# Eighteen mutants against one face of a PBDC1 homolog

The surface in play is a patch of helices and the loops beside them. It offers lysines, several aromatic rings, a few greasy side chains, and a stretch of loop whose backbone is open to pairing with a strand. It belongs to the target, a PBDC1 homolog from the fungal family Didymosphaeriaceae, and the sequence shown may be only one domain of it. The binder is a 91-residue miniprotein. Every structure and every verdict on binding here comes from computation; none was measured at the bench.

Target: MSLGTQGAIPEGAQDNNPDVEAQWAVQAGKHMETYWNILEKVKGSNLRLTKIDDDIYAHFKKEFPEINVGGKLDQDAMKSKEGKERWRKFIGEYENKIDDYNFGTMLRDSPKAEYGPDTTIMSVRMQFYAVEIARNREGHNDWIYEKAHGN

Starting binder: SRYRNILVLEYDGAIAIFLLDEDIDPDDVKRELRRLVRRGASVAEIVEALRDNGVDIDQDFDSFEALAEYGKEQVKDDDVQAYVSPHPSLQ

In the starting model, binder strand 1 places isoleucine 6 on the target's Ile38 and valine 8 on its Thr34, while isoleucine 15 on strand 2 also meets Thr34. Aspartates 25 and 27 form salt bridges with the target's Lys51. Strand 3 runs along the target's loop, where alanine 82 and valine 84 pair backbone to backbone with it around Asn46 and Arg48. Each mutant below is built on the best design so far and compared with it.

1. The first mutant swaps valine 8 to phenylalanine and glutamate 10 to arginine, both on strand 1. Valine 8 rests on the target's Thr34, and glutamate 10 lightly touches its Lys30. In summary, the pair is a predicted setback, and a large one, so neither swap is kept. The model no longer finds a dependable way to dock the binder. A likely reason is that arginine brings positive charge towards a lysine, though the larger ring at 8 may matter as much.

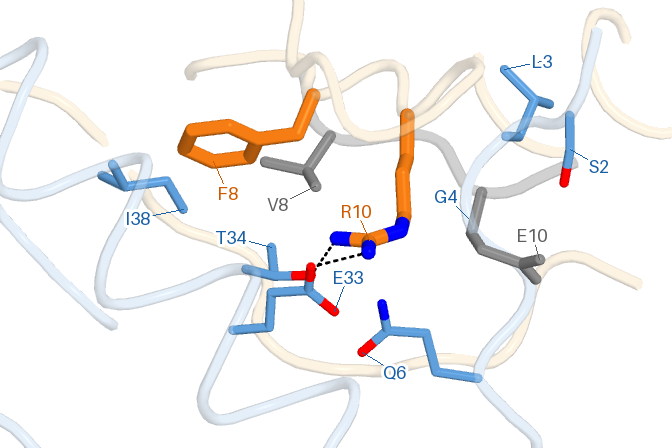
Valine 8 to phenylalanine and glutamate 10 to arginine, with the old side chains in gray, the new ones in orange and target residues including Thr34 and Ile38 in blue. Here and below, any dashes link polar atoms that lie close in one sampled model; some don't hold up in repeat predictions, and the text doesn't count them.

2. Next come aspartate 78 to glutamate and glutamine 81 to glycine. Aspartate 78, in the loop before strand 3, hydrogen-bonds to the target's Asn46 through its backbone and also bonds to and packs against Tyr145. Glutamine 81 lies on Asn46. This binder is likely on par with the best design so far, by prediction, and the best stays as it was. Glutamate 78 loses its lasting contacts and glycine 81 only brushes Asn46 and Arg48, which suggests that neither original side chain is essential.

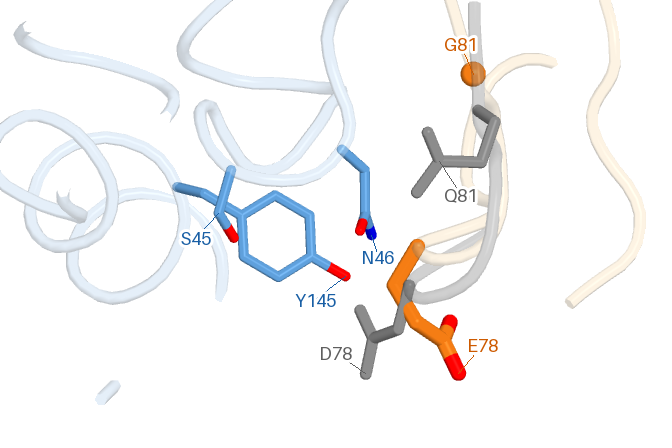
Aspartate 78 to glutamate and glutamine 81 to glycine, near the target's Asn46 and Tyr145.

3. Aspartate 78 changes again, this time to methionine, alongside tyrosine 83 to serine. Tyrosine 83 sits on strand 3 and covers the target's Thr50 and Lys51. The target is predicted to associate with this mutant far less readily than with the best design so far, and it is dropped. No trustworthy complex remains to inspect. Serine is much too small to cover what tyrosine covered, which may explain the loss, but methionine 78 arrived with it and could share the blame.

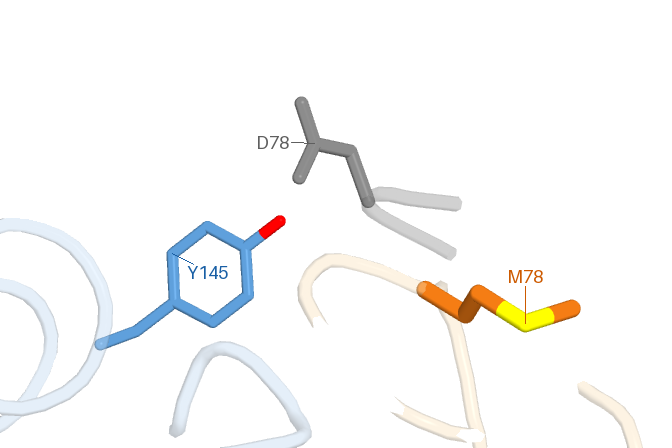
Aspartate 78 to methionine, laid onto the earlier design's pose beside the target's Tyr145.

4. This mutant pairs aspartate 78 to glutamate with histidine 87 to asparagine. Histidine 87, near the binder's tail, packs against the target's Asp99, Asp100 and Phe103. Per the modelling, the two swaps together appear to be neutral for binding, and the best design so far is unchanged. Asparagine 87 makes only glancing contact with Asp100, Phe103 and Arg125, and glutamate 78 grazes Tyr145. The interface apparently tolerates a smaller polar side chain at 87.

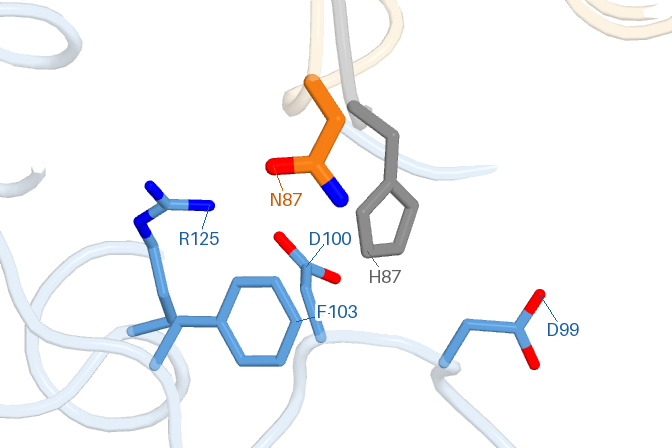
Histidine 87 to asparagine, with the target's Asp99, Asp100, Phe103 and Arg125.

5. Isoleucine 15 to leucine is combined with glutamine 81 to glutamate. Isoleucine 15 rests on the target's Thr34 and glutamine 81 on its Asn46. The prediction places this mutant level with the best design so far, which carries on unaltered. Leucine 15 leans on Asn37 instead of Thr34, glutamate 81 holds nothing steadily, and binder aspartate 77 takes over from aspartate 78 against Tyr145. Leucine is as greasy as isoleucine, so a small shift in its neighbors may cost little.

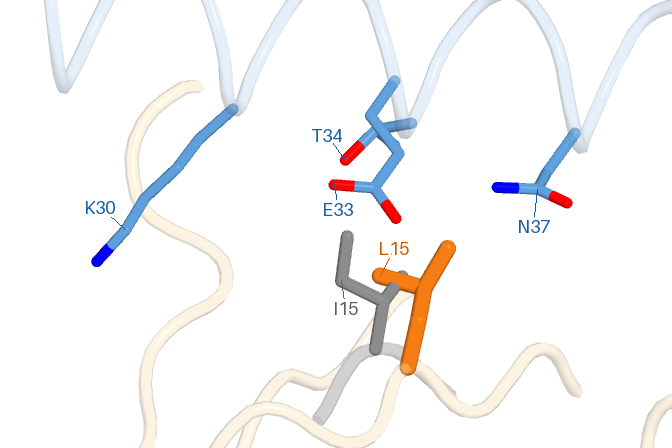
Isoleucine 15 to leucine, among the target's Lys30, Glu33, Thr34 and Asn37.

6. Two aspartates are lengthened to glutamate, at 27 and at 78. Aspartate 27, on helix 1, has its salt bridge to the target's Lys51; aspartate 78 has its bonds to Asn46 and Tyr145. In summary, this is a neutral change as far as the model can tell, and neither swap is adopted. Both glutamates lose their steady contacts with the target. Charge is preserved at each position, which may soften the loss, but the contacts alone don't explain so even a result.

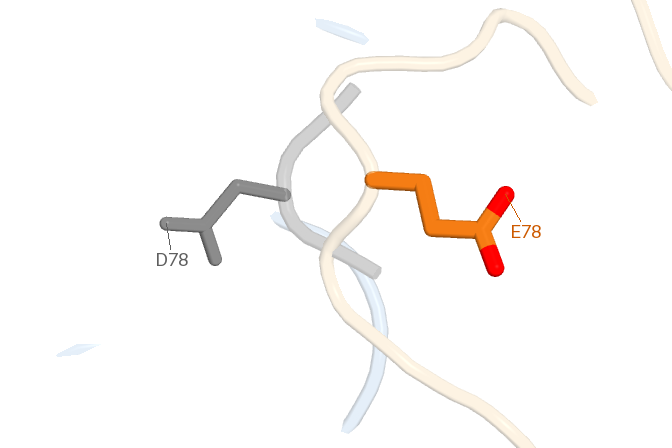
Aspartate 78 to glutamate, with the old binder laid onto the new pose and no target residue close enough to be drawn.

7. Three swaps arrive together: isoleucine 6 to lysine, lysine 72 to glutamate, and tyrosine 83 to aspartate. Isoleucine 6 packs on the target's Ile38, lysine 72 on helix 3 skims Asn37 and Lys41, and tyrosine 83 covers Thr50 and Lys51. The result is likely a much looser binder than the best design so far, by prediction, and it goes no further. The model gives no reliable docking. A charged lysine facing Ile38 is one plausible cause, but the three swaps can't be separated.

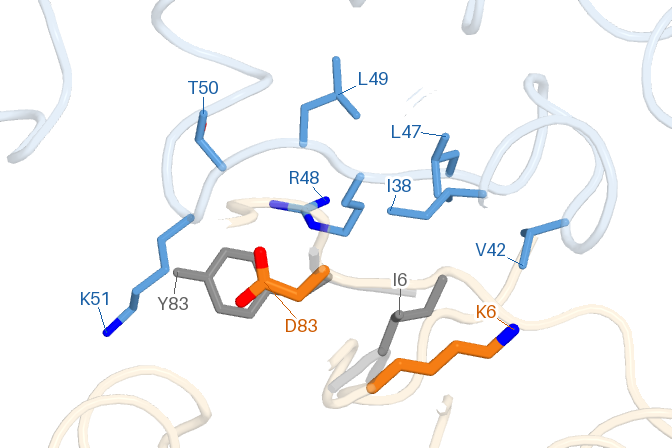
Tyrosine 83 to aspartate and isoleucine 6 to lysine, with target residues including Ile38, Arg48, Thr50 and Lys51.

8. Here aspartate 27 becomes glutamine and alanine 82 becomes aspartate. Aspartate 27 pairs with the target's Lys51, while alanine 82 pairs through its backbone with Asn46 and Arg48. The target is expected to associate less readily with this mutant, a plain loss, and the best design so far stands. The whole pose shifts: glutamine 27 brushes Asp99, aspartate 82 merely skims Arg48, and tyrosine 83 picks up a backbone pairing with Arg48. The bulkier, charged side chain at 82 may disturb the strand pairing.

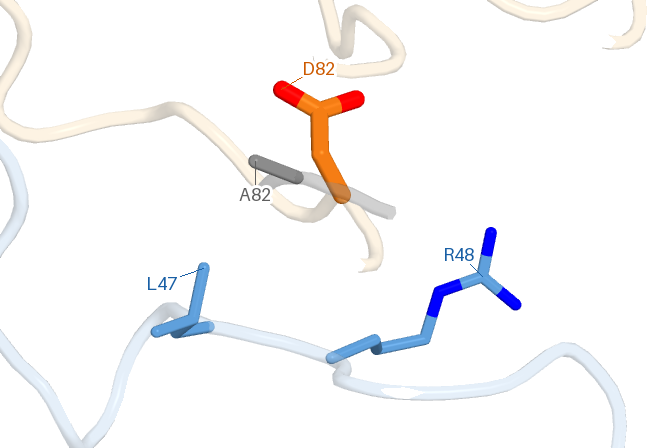
Alanine 82 to aspartate, beside the target's Leu47 and Arg48.

9. Lysine 76 to leucine, alanine 82 to glutamate and histidine 87 to phenylalanine make up the next mutant. Lysine 76 has no steady contact; alanine 82 and histidine 87 keep the contacts already described. Per the modelling, the trio appears to compromise binding badly, and none of it is retained. The docking can't be trusted, so there are no new contacts to read. Glutamate at 82 is again larger than alanine and charged, which may be part of the problem.

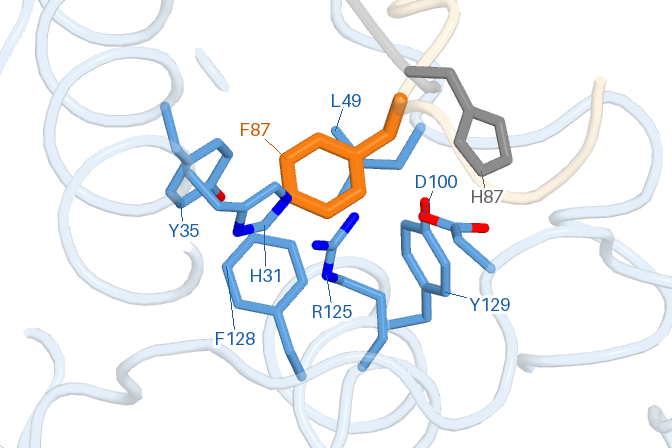
Histidine 87 to phenylalanine, laid onto the earlier design's pose near target residues including His31, Asp100 and Tyr129.

10. Another trio: isoleucine 15 to valine, tyrosine 83 to leucine, and proline 86 to phenylalanine. Isoleucine 15 touches the target's Thr34, tyrosine 83 covers Thr50 and Lys51, and proline 86 sits on Asp100. The prediction places this mutant above the best design so far, and all three swaps are carried forward. Valine 15 and leucine 83 keep their predecessors' contacts. Phenylalanine 86 moves onto His31, while aspartate 78 and histidine 87 lose some packing. The new aromatic contact may help, though no mutant isolates it.

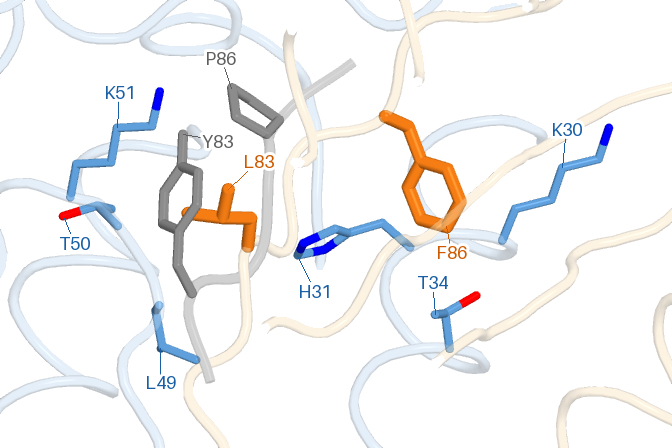
Tyrosine 83 to leucine and proline 86 to phenylalanine, with the old binder laid onto the new pose and target residues including His31, Thr50 and Lys51.

11. On that new background, isoleucine 6 and alanine 82 both become valine. Isoleucine 6 still packs on the target's Ile38, and alanine 82 still pairs through its backbone with Arg48. In summary, this is a large predicted setback, and both positions revert. Confidence in the docking disappears. Valine fills less space than isoleucine at 6 and more than alanine at 82, so either misfit could contribute.

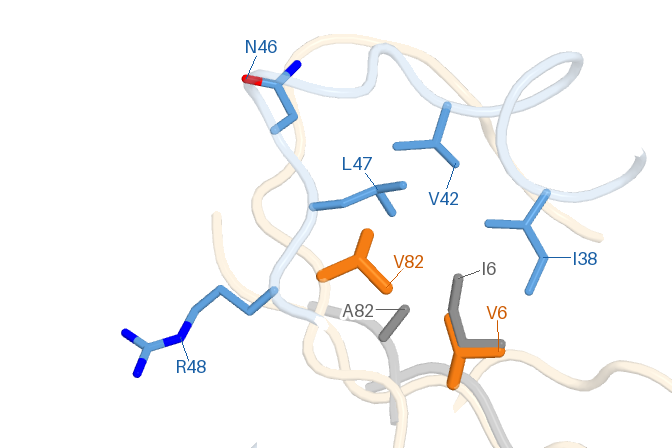
Alanine 82 to valine and isoleucine 6 to valine, laid onto the earlier design's pose with target residues including Ile38, Asn46 and Arg48.

12. Glutamate 10 to glutamine is joined by isoleucine 17 to arginine. Glutamate 10 now has a salt bridge with the target's Lys30, and isoleucine 17, on strand 2, lightly touches Thr34, Asn37 and Ile38. The mutant is likely a far looser binder than the best design so far, by prediction, and is set aside. No dependable pose survives. Glutamine can't supply the negative charge that Lys30 faces, and arginine puts a charge where a greasy side chain was; either may matter.

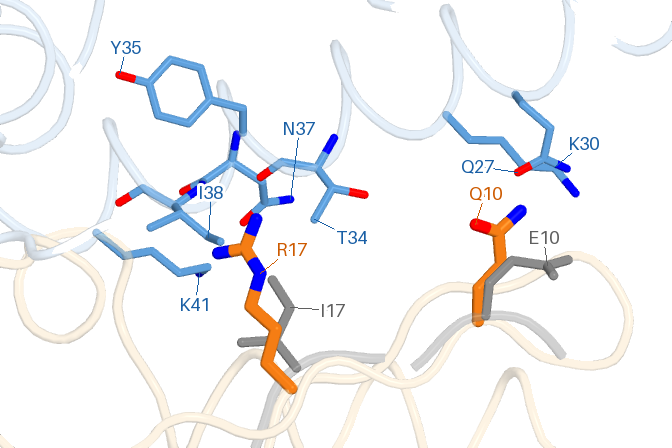
Glutamate 10 to glutamine and isoleucine 17 to arginine, laid onto the earlier design's pose with target residues including Lys30, Thr34 and Ile38.

13. Isoleucine 6 to valine returns, now with isoleucine 17 to glutamine. The old side chains meet the target's Ile38 and the Thr34, Asn37 and Ile38 cluster. The target is predicted to associate far less readily with this mutant, so both isoleucines stay. Once more the model can't settle the complex. Polar glutamine is a poor replacement for isoleucine beside Ile38, a reasonable inference that still leaves valine 6 under suspicion.

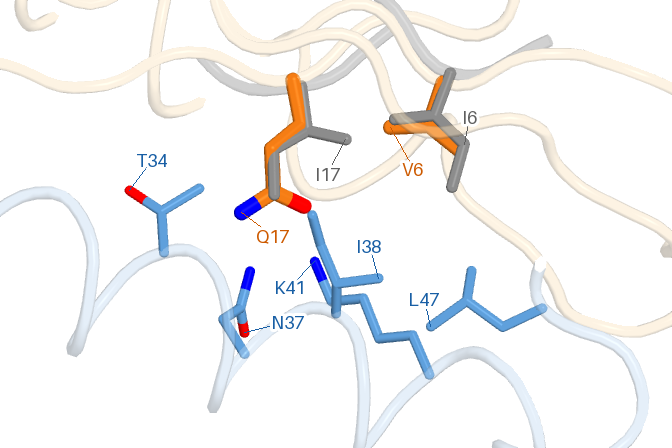
Isoleucine 17 to glutamine and isoleucine 6 to valine, near target residues including Thr34, Asn37 and Ile38.

14. Arginine 34 and aspartate 79 both become asparagine. Arginine 34, on helix 1, has no steady contact, and aspartate 79 only brushes the target's Asn46. Per the modelling, the pair appears to compromise binding, plainly rather than drastically, and it is not kept. The swapped positions touch the target just as before. Elsewhere, glutamate 10 loses its salt bridge with the target's Lys30, glycine 13 hydrogen-bonds to that lysine through its backbone, and the binder's own lysine 30 pairs with the target's Asp99. Why this nets out worse is unclear.

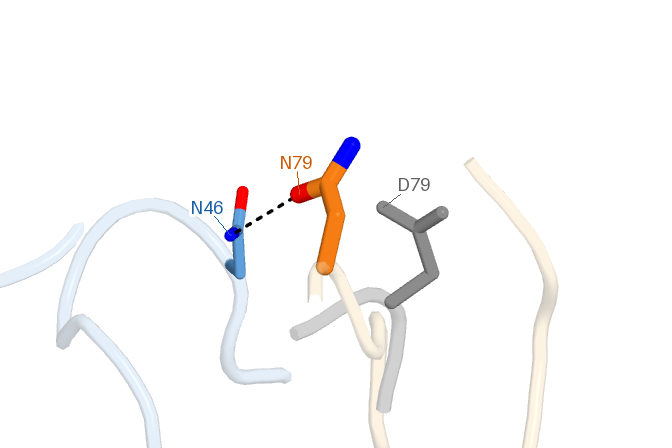
Aspartate 79 to asparagine, with the old binder laid onto the new pose beside the target's Asn46.

15. Lysine 72 to glutamine comes with serine 85 to valine. Lysine 72 hydrogen-bonds to the target's Lys41 through its backbone, and serine 85 has no steady contact. The prediction places this mutant below the best design so far, which remains in place. Glutamine 72 keeps the backbone bond and valine 85 grazes Leu49. The same rearrangement around glutamate 10, glycine 13 and binder lysine 30 appears again, but it doesn't reveal which swap is responsible.

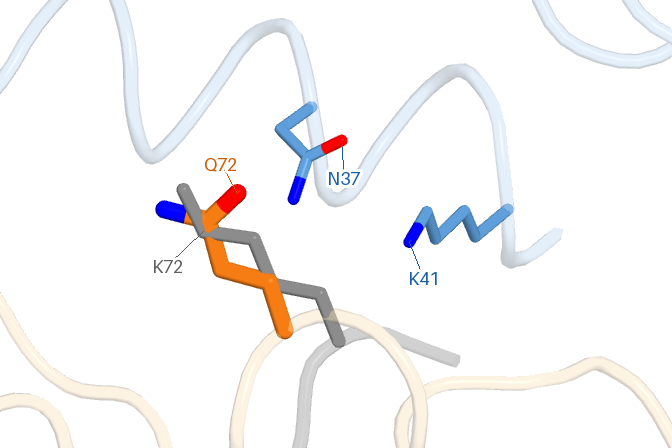
Lysine 72 to glutamine, beside the target's Asn37 and Lys41.

16. Neighboring loop residues change next: valine 75 to methionine and lysine 76 to glutamate. Valine 75 packs on the target's Lys41; lysine 76 has no steady contact. In summary, this is a predicted improvement, and both swaps join the best design so far. Methionine 75 stays on Lys41, glutamate 76 now brushes it, and phenylalanine 86 gains contact with Ile38. Swapping a positive charge for a negative one near a lysine is a sensible explanation, with methionine's extra length possibly helping.

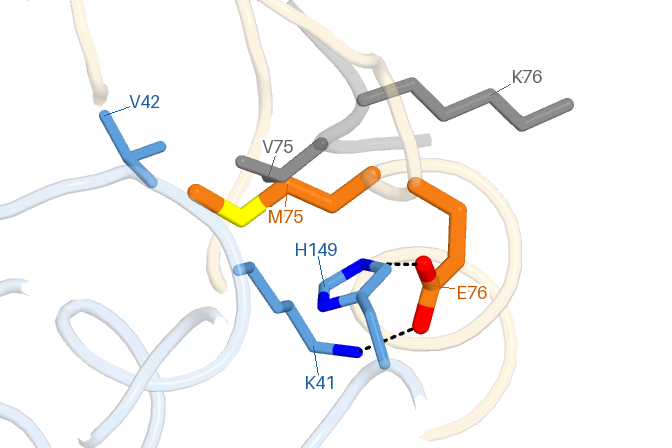
Valine 75 to methionine and lysine 76 to glutamate, near the target's Lys41, Val42 and His149.

17. Leucine 83 goes back to tyrosine, and proline 88 becomes glycine. Leucine 83 covers the target's Arg48, Thr50 and Lys51, while proline 88 has no steady contact. This is likely a tighter binder than the best design so far, by prediction, and both swaps are carried forward. Tyrosine 83 covers the same three residues, glycine 88 still touches nothing steadily, and valine 84 gains packing on Leu49. These contacts explain little of the gain, and the two swaps were never separated.

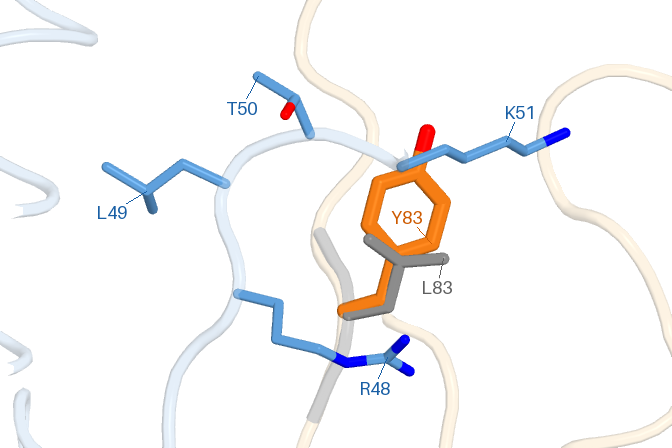
Leucine 83 to tyrosine, over the target's Arg48, Leu49, Thr50 and Lys51.

18. The last mutant swaps aspartate 79 to phenylalanine and valine 80 to tyrosine. Aspartate 79 skims the target's Asn46 and Tyr145, and valine 80 skims Val42 and Asn46. The target is predicted to associate far less readily with this mutant, and it is rejected. The docking is no longer reliable. Two large rings replacing two smaller side chains may simply crowd this edge.

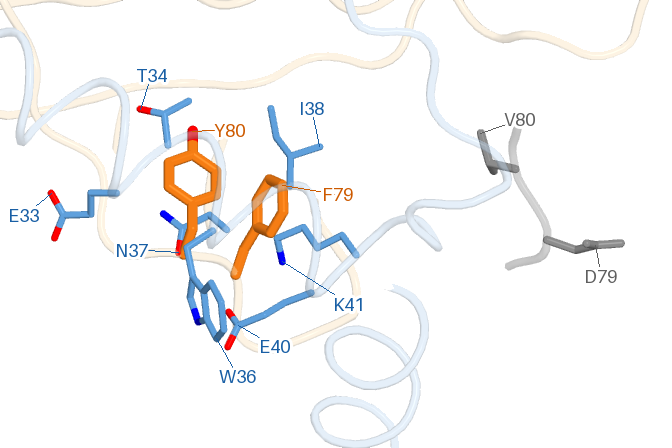
Aspartate 79 to phenylalanine and valine 80 to tyrosine, laid onto the earlier design's pose with target residues including Asn37, Ile38 and Lys41.

The overall best is therefore the seventeenth mutant, predicted to bind far better than the starting design. It differs from the start by valine 15, methionine 75, glutamate 76, phenylalanine 86 and glycine 88.

Final binder: SRYRNILVLEYDGAVAIFLLDEDIDPDDVKRELRRLVRRGASVAEIVEALRDNGVDIDQDFDSFEALAEYGKEQMEDDDVQAYVSFHGSLQ

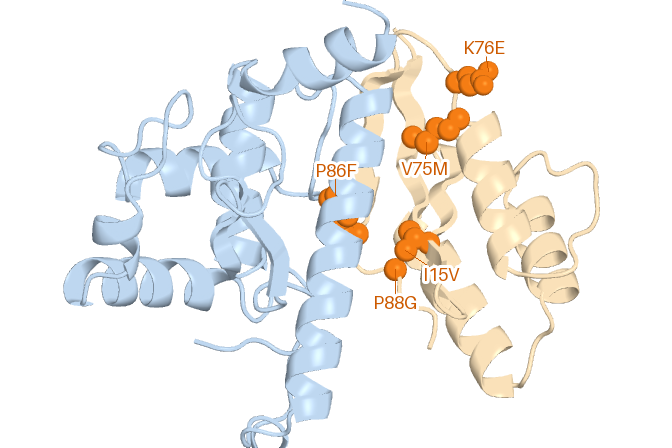
The whole final complex, with the target in pale blue, the binder in pale orange and the side chains that differ from the start as orange spheres.

What does this target want from a binder? The predictions favor a greasy face on strands 1 and 2: isoleucine 6 on Ile38, with valine 8 and isoleucine 17 on Thr34. Every mutant that altered one of these failed badly, though always with a partner swap. Position 15 is more forgiving, as leucine and valine both appear in mutants that held up.

Charge should answer the target's lysines. Glutamate 10 faces Lys30, and both mutants that removed its negative charge fared far worse, again in company. Aspartates 25 and 27 face Lys51, yet glutamate at 27 cost nothing visible despite losing the salt bridge. Near Lys41, glutamate 76 looks better than lysine, with methionine 75 alongside it.

On strand 3, the predictions favor small alanine at 82, where the backbone does the pairing; aspartate, glutamate and valine all came with losses. Position 83 calls for a sizeable side chain, tyrosine or leucine, rather than serine or aspartate. Phenylalanine 86 is worth keeping for its final contacts with His31, Tyr35, Ile38 and Tyr129. Positions 78 and 81 accept some changes, so they are poor places to expect large gains. The main things to avoid are polar or charged side chains on the greasy face, positive charge beside the lysines, and bulk at 82 or across 79 and 80.